Mutating a nanobody against a VapC family toxin

The site on this target, a type II toxin-antitoxin system VapC family toxin from Methanomicrobium sp., poses a problem of mixed chemistry. Its largely helical surface sets aromatic and aliphatic side chains among charged ones, so a binder has to cover greasy patches without stranding polar groups. All structures and binding effects here come from computation, and none is measured.

Target sequence: MIIFDTNFLIDLTSRNKKVHERALKKYIELSTSGEILSTTFVSILELYKGAYRLTNTKAAIDLIYWITDLFVVIDFSDKYYDAYGQLSAQLKKIGLPVGKFDELIIAMAIINEAKIVTNDEGFQKVHRLNTYRNLELMTY

Starting nanobody (VHH) sequence: QVQLVESGGGLVQAGGSLRLSCAASGSRFRFNVYGWYRQAPGKQRELVAAIFGDGPSLYADSVKGRFTLSRDNAKNTVYLQMNSLKPEDTAVYYCNVRKKQSYWGQGTQVTVSS

Modelled complex:
Amino acid sequence: MIIFDTNFLIDLTSRNKKVHERALKKYIELSTSGEILSTTFVSILELYKGAYRLTNTKAAIDLIYWITDLFVVIDFSDKYYDAYGQLSAQLKKIGLPVGKFDELIIAMAIINEAKIVTNDEGFQKVHRLNTYRNLELMTY
Amino acid sequence: QVQLVESGGGLVQAGGSLRLSCAASGSRFRFNVYGWYRQAPGKQRELVAAIFGDGPSLYADSVKGRFTLSRDNAKNTVYLQMNSLKPEDTAVYYCNVRKKQSYWGQGTQVTVSS
């Protein structure tokens, strides 16, 4: 299973040709891997939050529909509670701010044994922690 | 279920042109990603061209400027216009459409003679 982070989804729907093509290239590369291509409900919430800050809200929501039609959206479950609590507490203890939504995405990836597609340095720093070494990251 | 039928392949001399067609049928005709792939004997299948939504088309470097991907929503068909064909373009060409799942055609042979 592969989880695409929020910034990847933004880049995939970007009006900037270079940003869009870089994301689309990575999506196409992974689409032949046989892996389930997914994102989280957390990322969908972040996209909706962003959409309502735009003057053309309808166009932004239509792009979110393109995303939810393309990816398997992983819903919330109580199986993530413990992983989230442990991760969030450890990040606070070491002073590594990742953001609440990013903490949720990482916790969901850990439980699903998923690979994460991301360019975020915060995710890289979590991966270097001894407890989370098994978390596989891919840049684009 | 989605069924894809490729057509328009054949034998053509170098420098010539072909237009491949891929007709999609089923209960849902709109897909988020449309693409063409090719596979030459003894080689891995490679991307030729793809499009996501209304965005710009992505092309393999080897075909940029020679190949054009297009779509006719009314006919539920995608096309690959192939110009200035070279012997190295010889392959089986496969249509691919995607939502959460990928759907593949059976392939159409393109042979470019020198």

Numbering runs sequentially along each chain and follows no antibody scheme. At the start, binder F52 in CDR2 lies against target L12, T13, H20, L24, W66 and L70. CDR1 meets target W66 and L70, the framework covers target I28, and CDR3 makes polar contacts with target Y27, T68 and D69. Each trial is compared with the parent, the best design so far.

Trial 1 is V33L in CDR1. All told, this variant is predicted to bind far more strongly, and it becomes the parent. Valine touches only target L70, whereas leucine also reaches target Y27, so the extra carbon probably fills space between them. Among other shifts, binder N32 gains a hydrogen bond to target D69, and binder D54 replaces R30 against target W66.

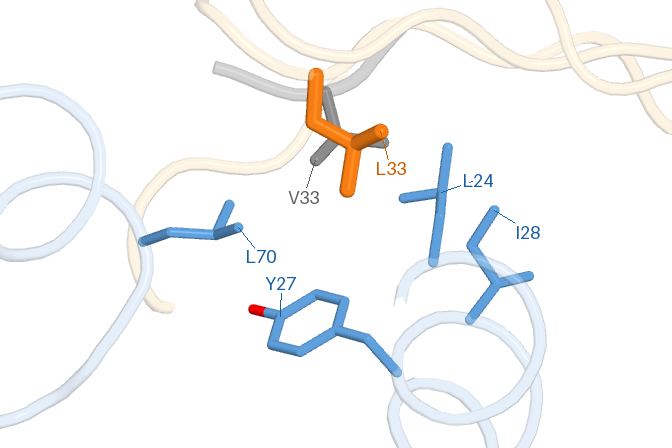
V33L beside target L24, Y27, I28 and L70, with the old side chain gray, the new one orange and target residues blue. Each close-up shows one of several predicted models, with close polar atoms joined by dashes; the description keeps to bonds found in a majority of the models.

When trial 2 introduces N32M/R98Y into the parent, predicted binding declines sharply. In CDR1, methionine gives up the asparagine's contacts with target W66 and D69. In CDR3, tyrosine adds packing on target L37 but lacks the arginine's hydrogen bond to target Y27, and binder K99 and K100 also lose polar contacts. Either mutation could be responsible.

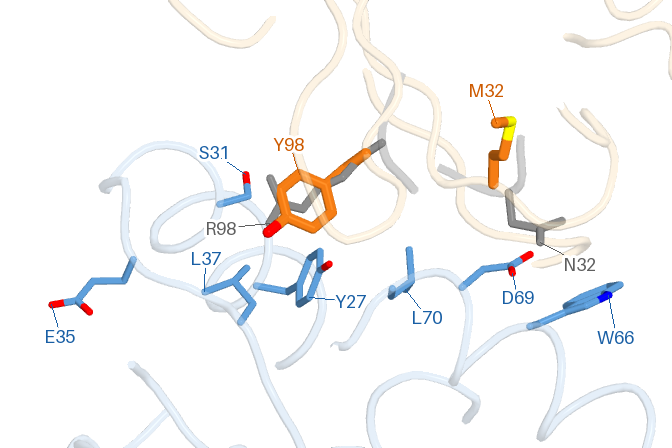
N32M/R98Y with target Y27, S31, L37, W66 and D69.

What R98F does in trial 3 is greatly reduce modelled binding. The ring rests on target Y27, S31 and L37 but cannot make the hydrogen bond to Y27, and binder N32 and L33 lose their links to target D69 and L70, respectively. Aromatic packing appears to be a poor trade for these contacts.

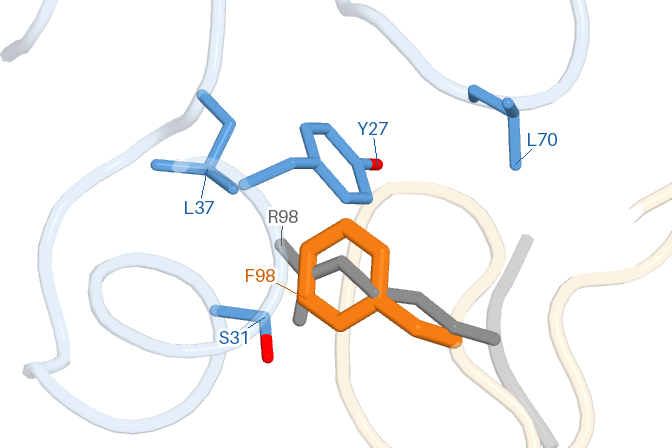
R98F with target Y27, S31, L37 and L70.

Predicted affinity after S102L, the CDR3 mutation of trial 4, stands far below the parent's. Serine only grazes target S31, and leucine does little more, brushing S31 and T32. Meanwhile binder K99 loses its salt bridge to target D69, and binder K100 leaves target F71 and V72. The larger side chain may be disturbing the loop.

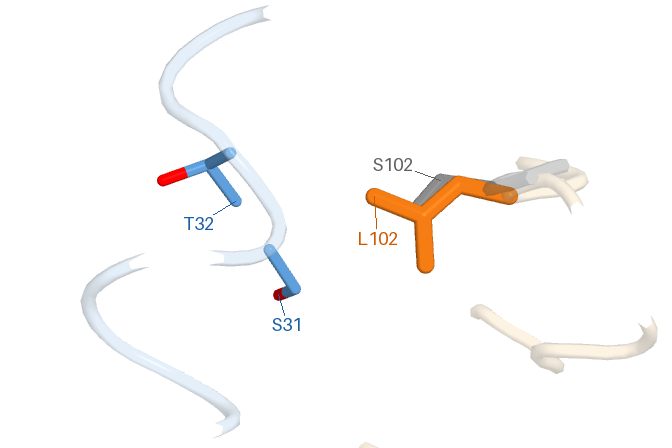
S102L with target S31 and T32.

In trial 5, N32L/R98P is expected to leave the nanobody binding far less tightly. Leucine stays on target W66 but cannot hydrogen bond to target D69. Proline keeps contact with target Y27 and S31, though the hydrogen bond to Y27 now comes from the backbone. Lost polar side chains or a constrained CDR3 could explain the drop, and the pair does not separate them.

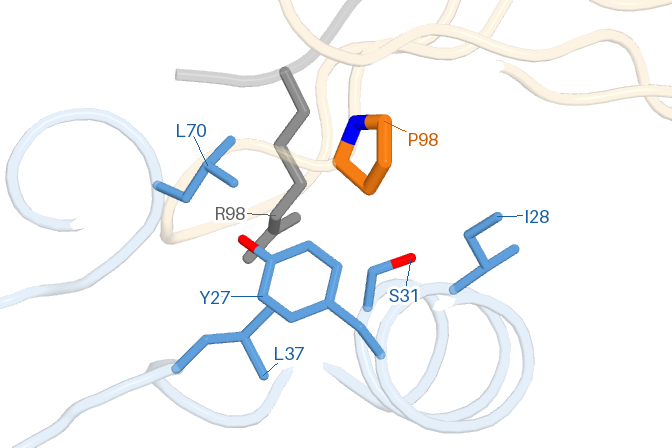
R98P with target Y27, I28, S31, L37 and L70.

Trial 6 evaluates R98Q; the computed verdict is detrimental. Glutamine lies against target Y27 and L70 without the hydrogen bond to Y27 or the packing on target S31, and binder K100 comes off target F71 and V72. Being polar does not seem to be enough at this position.

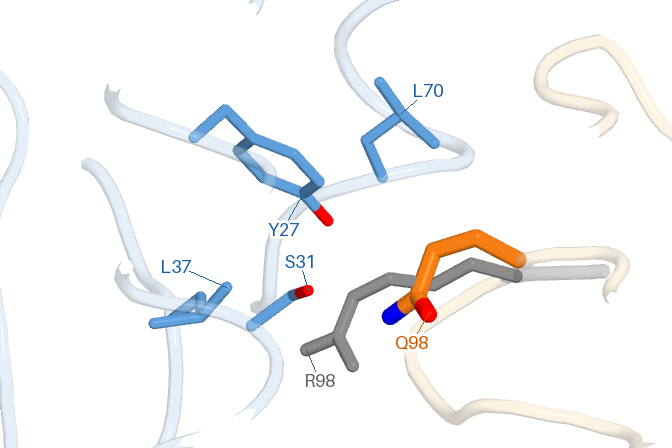
R98Q with target Y27, S31, L37 and L70.

Trial 7 is K100G in CDR3, and on balance the variant is predicted to bind far more weakly. Glycine preserves a backbone-to-backbone hydrogen bond with target D69. It loses the lysine's hydrogen bond to the backbone of target T68 and its packing on target F71 and V72. Lysine probably contributes through both its amine and its hydrocarbon stem, and glycine may also loosen the loop.

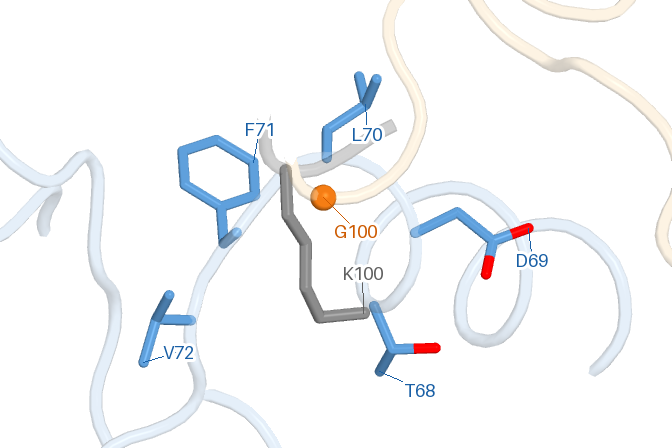
K100G with target T68, D69, L70, F71 and V72.

When R98I enters the parent in trial 8, modelled binding falls steeply. Isoleucine still touches target Y27 and S31 but makes no hydrogen bond. The links from binder K99 to target D69 and from binder K100 to target T68 also go, suggesting that position 98 influences how its neighbours sit.

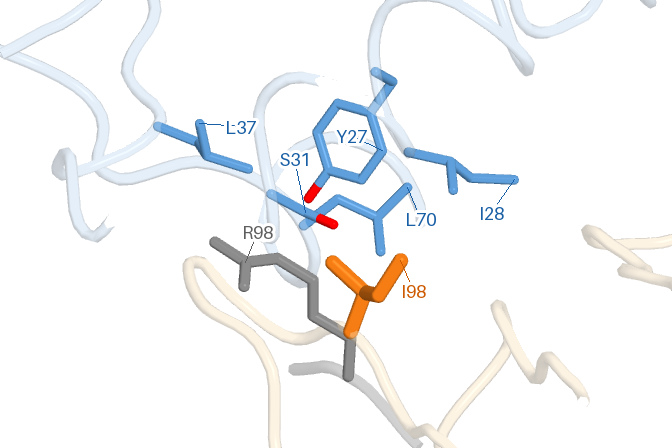
R98I with target Y27, I28, S31, L37 and L70.

The predicted effect of R98K in trial 9 is a large loss of binding. Lysine keeps the positive charge and contacts target Y27 and L70, yet the hydrogen bond to Y27 disappears, as do the same polar links from binder K99 and K100. None of the replacements tried here reproduces arginine's side-chain hydrogen bond, so the reach and shape of its guanidinium group probably matter beyond charge alone.

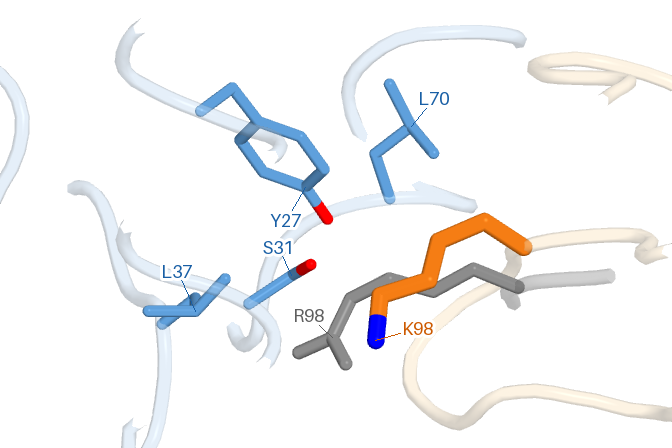
R98K with target Y27, S31, L37 and L70.

Computed affinity after P56T, made in CDR2 in trial 10, sits far below the parent's. Proline rests on target K17 and H20, while threonine hydrogen bonds to H20 and touches target L24. New contacts appear elsewhere too, but binder N32, L33 and D54 lose theirs with target D69, L70 and W66, respectively. Added hydrogen bonds may count for little if the rest of the interface shifts.

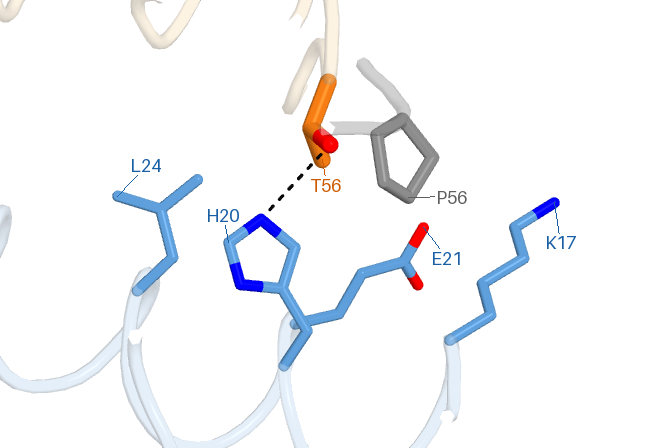
P56T with target K17, H20, E21 and L24.

In trial 11, F31I/G55L is expected to leave the nanobody binding more tightly, and both mutations are carried forward. Binder position 31 in CDR1 has no persistent target contact before or after. In CDR2, glycine only skims target H20, whereas leucine spreads across target T13, R15, H20 and W66. Filling this space is a plausible explanation, although neither mutation is tested alone.

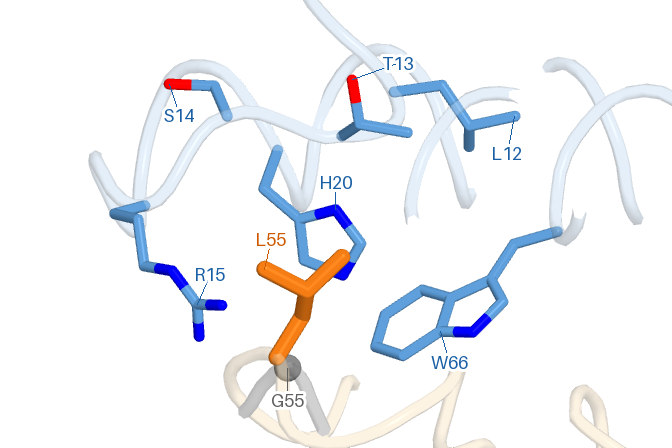
G55L with target T13, R15, H20 and W66.

Trial 12 evaluates G53Q in CDR2; the predicted verdict is inconsequential, and the parent stays. Glutamine turns a glancing contact with target W66 into real packing, while binder F52 loses contact with target L24. The gain and the loss may cancel.

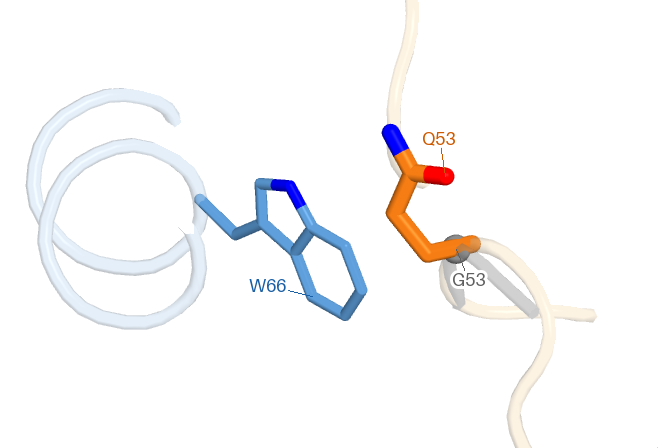
G53Q with target W66.

Trial 13 is F52V/L58M, both in CDR2. Overall, the variant binds more weakly in the model. Phenylalanine spans target L12, H20, L24, W66 and L70, but valine scarcely reaches H20, W66 and L70. Methionine keeps the leucine's contacts with target E21, L24 and K25. The missing ring is therefore the likelier cause, though it is not isolated.

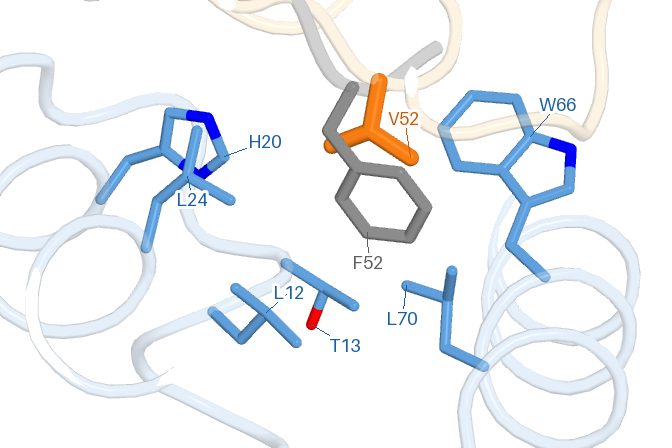
F52V with target L12, H20, L24, W66 and L70.

When trial 14 puts N32P into CDR1, predicted binding improves, and the variant becomes the parent. By this stage the asparagine contacts only target W66, while proline lies against W66, D69 and L70. Binder R30 gains a salt bridge to target D69, binder F52 reaches target I67, and binder K100 pairs its backbone with that of target L70, although binder P56 and R98 shed some contacts. The compact ring may both fit the surface and set the loop's shape.

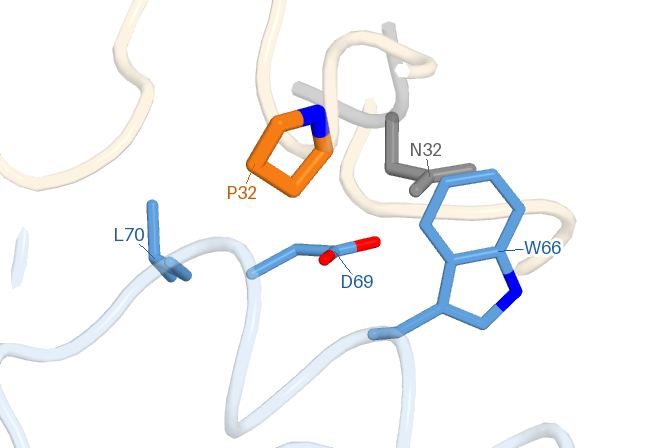
N32P with target W66, D69 and L70.

What R30I does in trial 15 is leave predicted binding about where it was, so it is not kept. This CDR1 position stays on target W66 but loses its salt bridge to target D69. That ion pair seems to add little, perhaps because it competes with water.

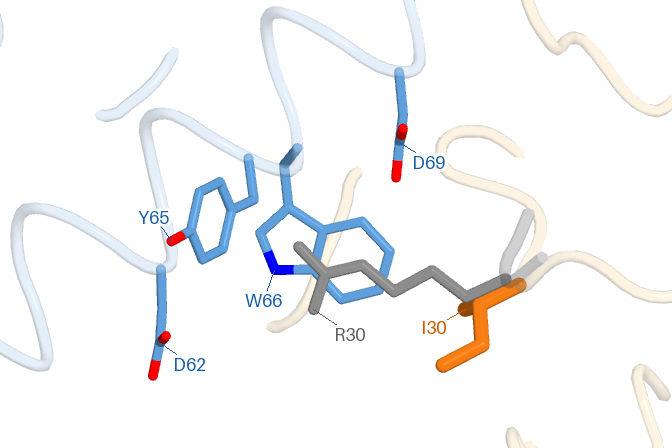
R30I with target D62, Y65, W66 and D69.

Modelled affinity after P56E/L58V in trial 16 stands about level with the parent's, and the parent is retained. Binder position 56 bonds to target H20 through its backbone, which glutamate can do as well as proline. Valine keeps target E21 and L24 but lets go of target K25, which gains a hydrogen bond with the backbone of binder Y59, possibly in compensation.

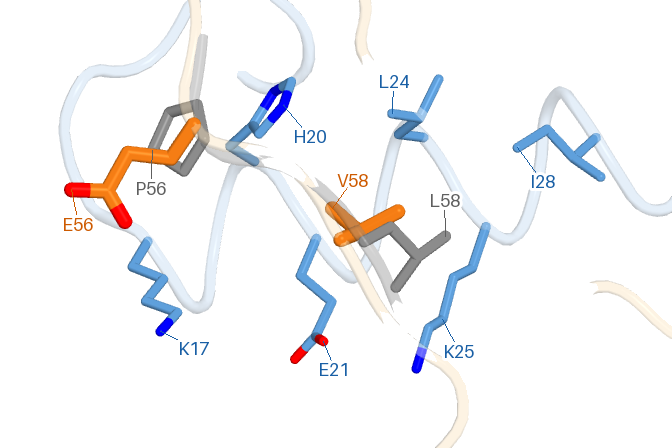
P56E/L58V with target H20, E21, L24 and K25.

In trial 17, L33M/D54E is predicted to leave the nanobody binding about as tightly, and it is not carried forward. Methionine keeps target Y27 and L70 and adds target L24. In CDR2, glutamate loses the aspartate's salt bridge to target R15 and only brushes target W66, while binder F52 loses target H20 and L24. The effects may be small or may offset each other.

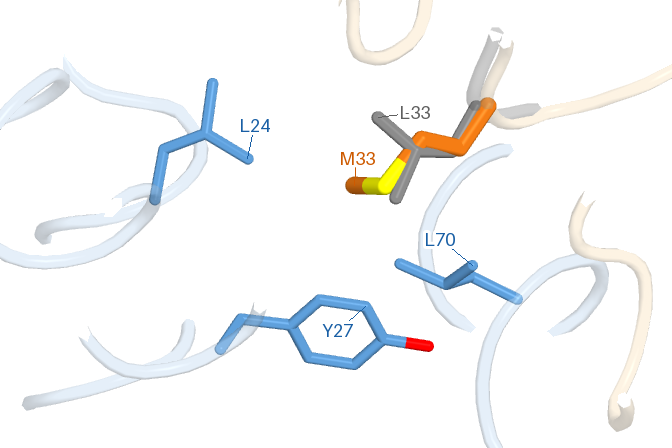
L33M with target L24, Y27 and L70.

The best design overall comes from trial 14 and carries F31I/N32P/V33L/G55L. It is predicted to bind far more strongly than the start, and its interface is modelled with confidence.

Final sequence: QVQLVESGGGLVQAGGSLRLSCAASGSRFRIPLYGWYRQAPGKQRELVAAIFGDLPSLYADSVKGRFTLSRDNAKNTVYLQMNSLKPEDTAVYYCNVRKKQSYWGQGTQVTVSS

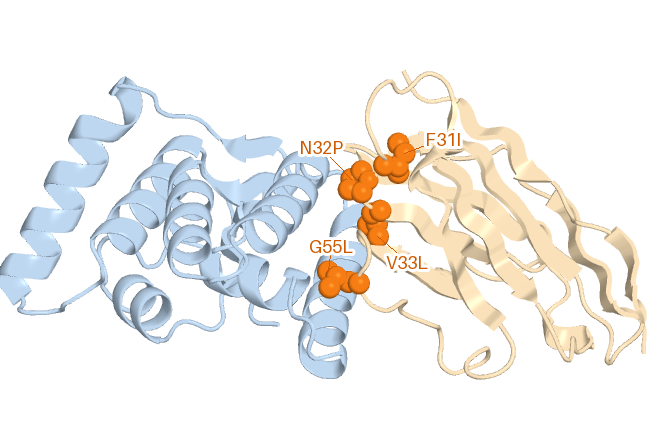
The final complex, with the target pale blue, the binder pale orange and the side chains that differ from the start as orange spheres.

The predictions favor a hydrophobic centre over target L24, Y27, W66 and L70. On the binder, this means leucine over valine at 33 and proline at 32. Paired mutations also point to keeping phenylalanine at 52 and placing leucine at 55, where it reaches target T13, R15 and H20.

Beside that centre, the predictions favor long, basic side chains in CDR3. Binder R98 hydrogen bonds to target Y27, and binder K100 engages the target backbone at T68 and F71. Binder K99 pairs with target D69, though it is never mutated. Binder positions 30 and 53 look more tolerant, as do 54 and 58 on the weaker evidence of paired mutations.

The changes to avoid, according to the predictions, are replacing R98 even with lysine, removing the K100 side chain, putting leucine at 102 or threonine at 56, and probably shrinking F52. Added packing seems to help most where it extends the hydrophobic centre while leaving the polar side-chain contacts of CDR3 in place.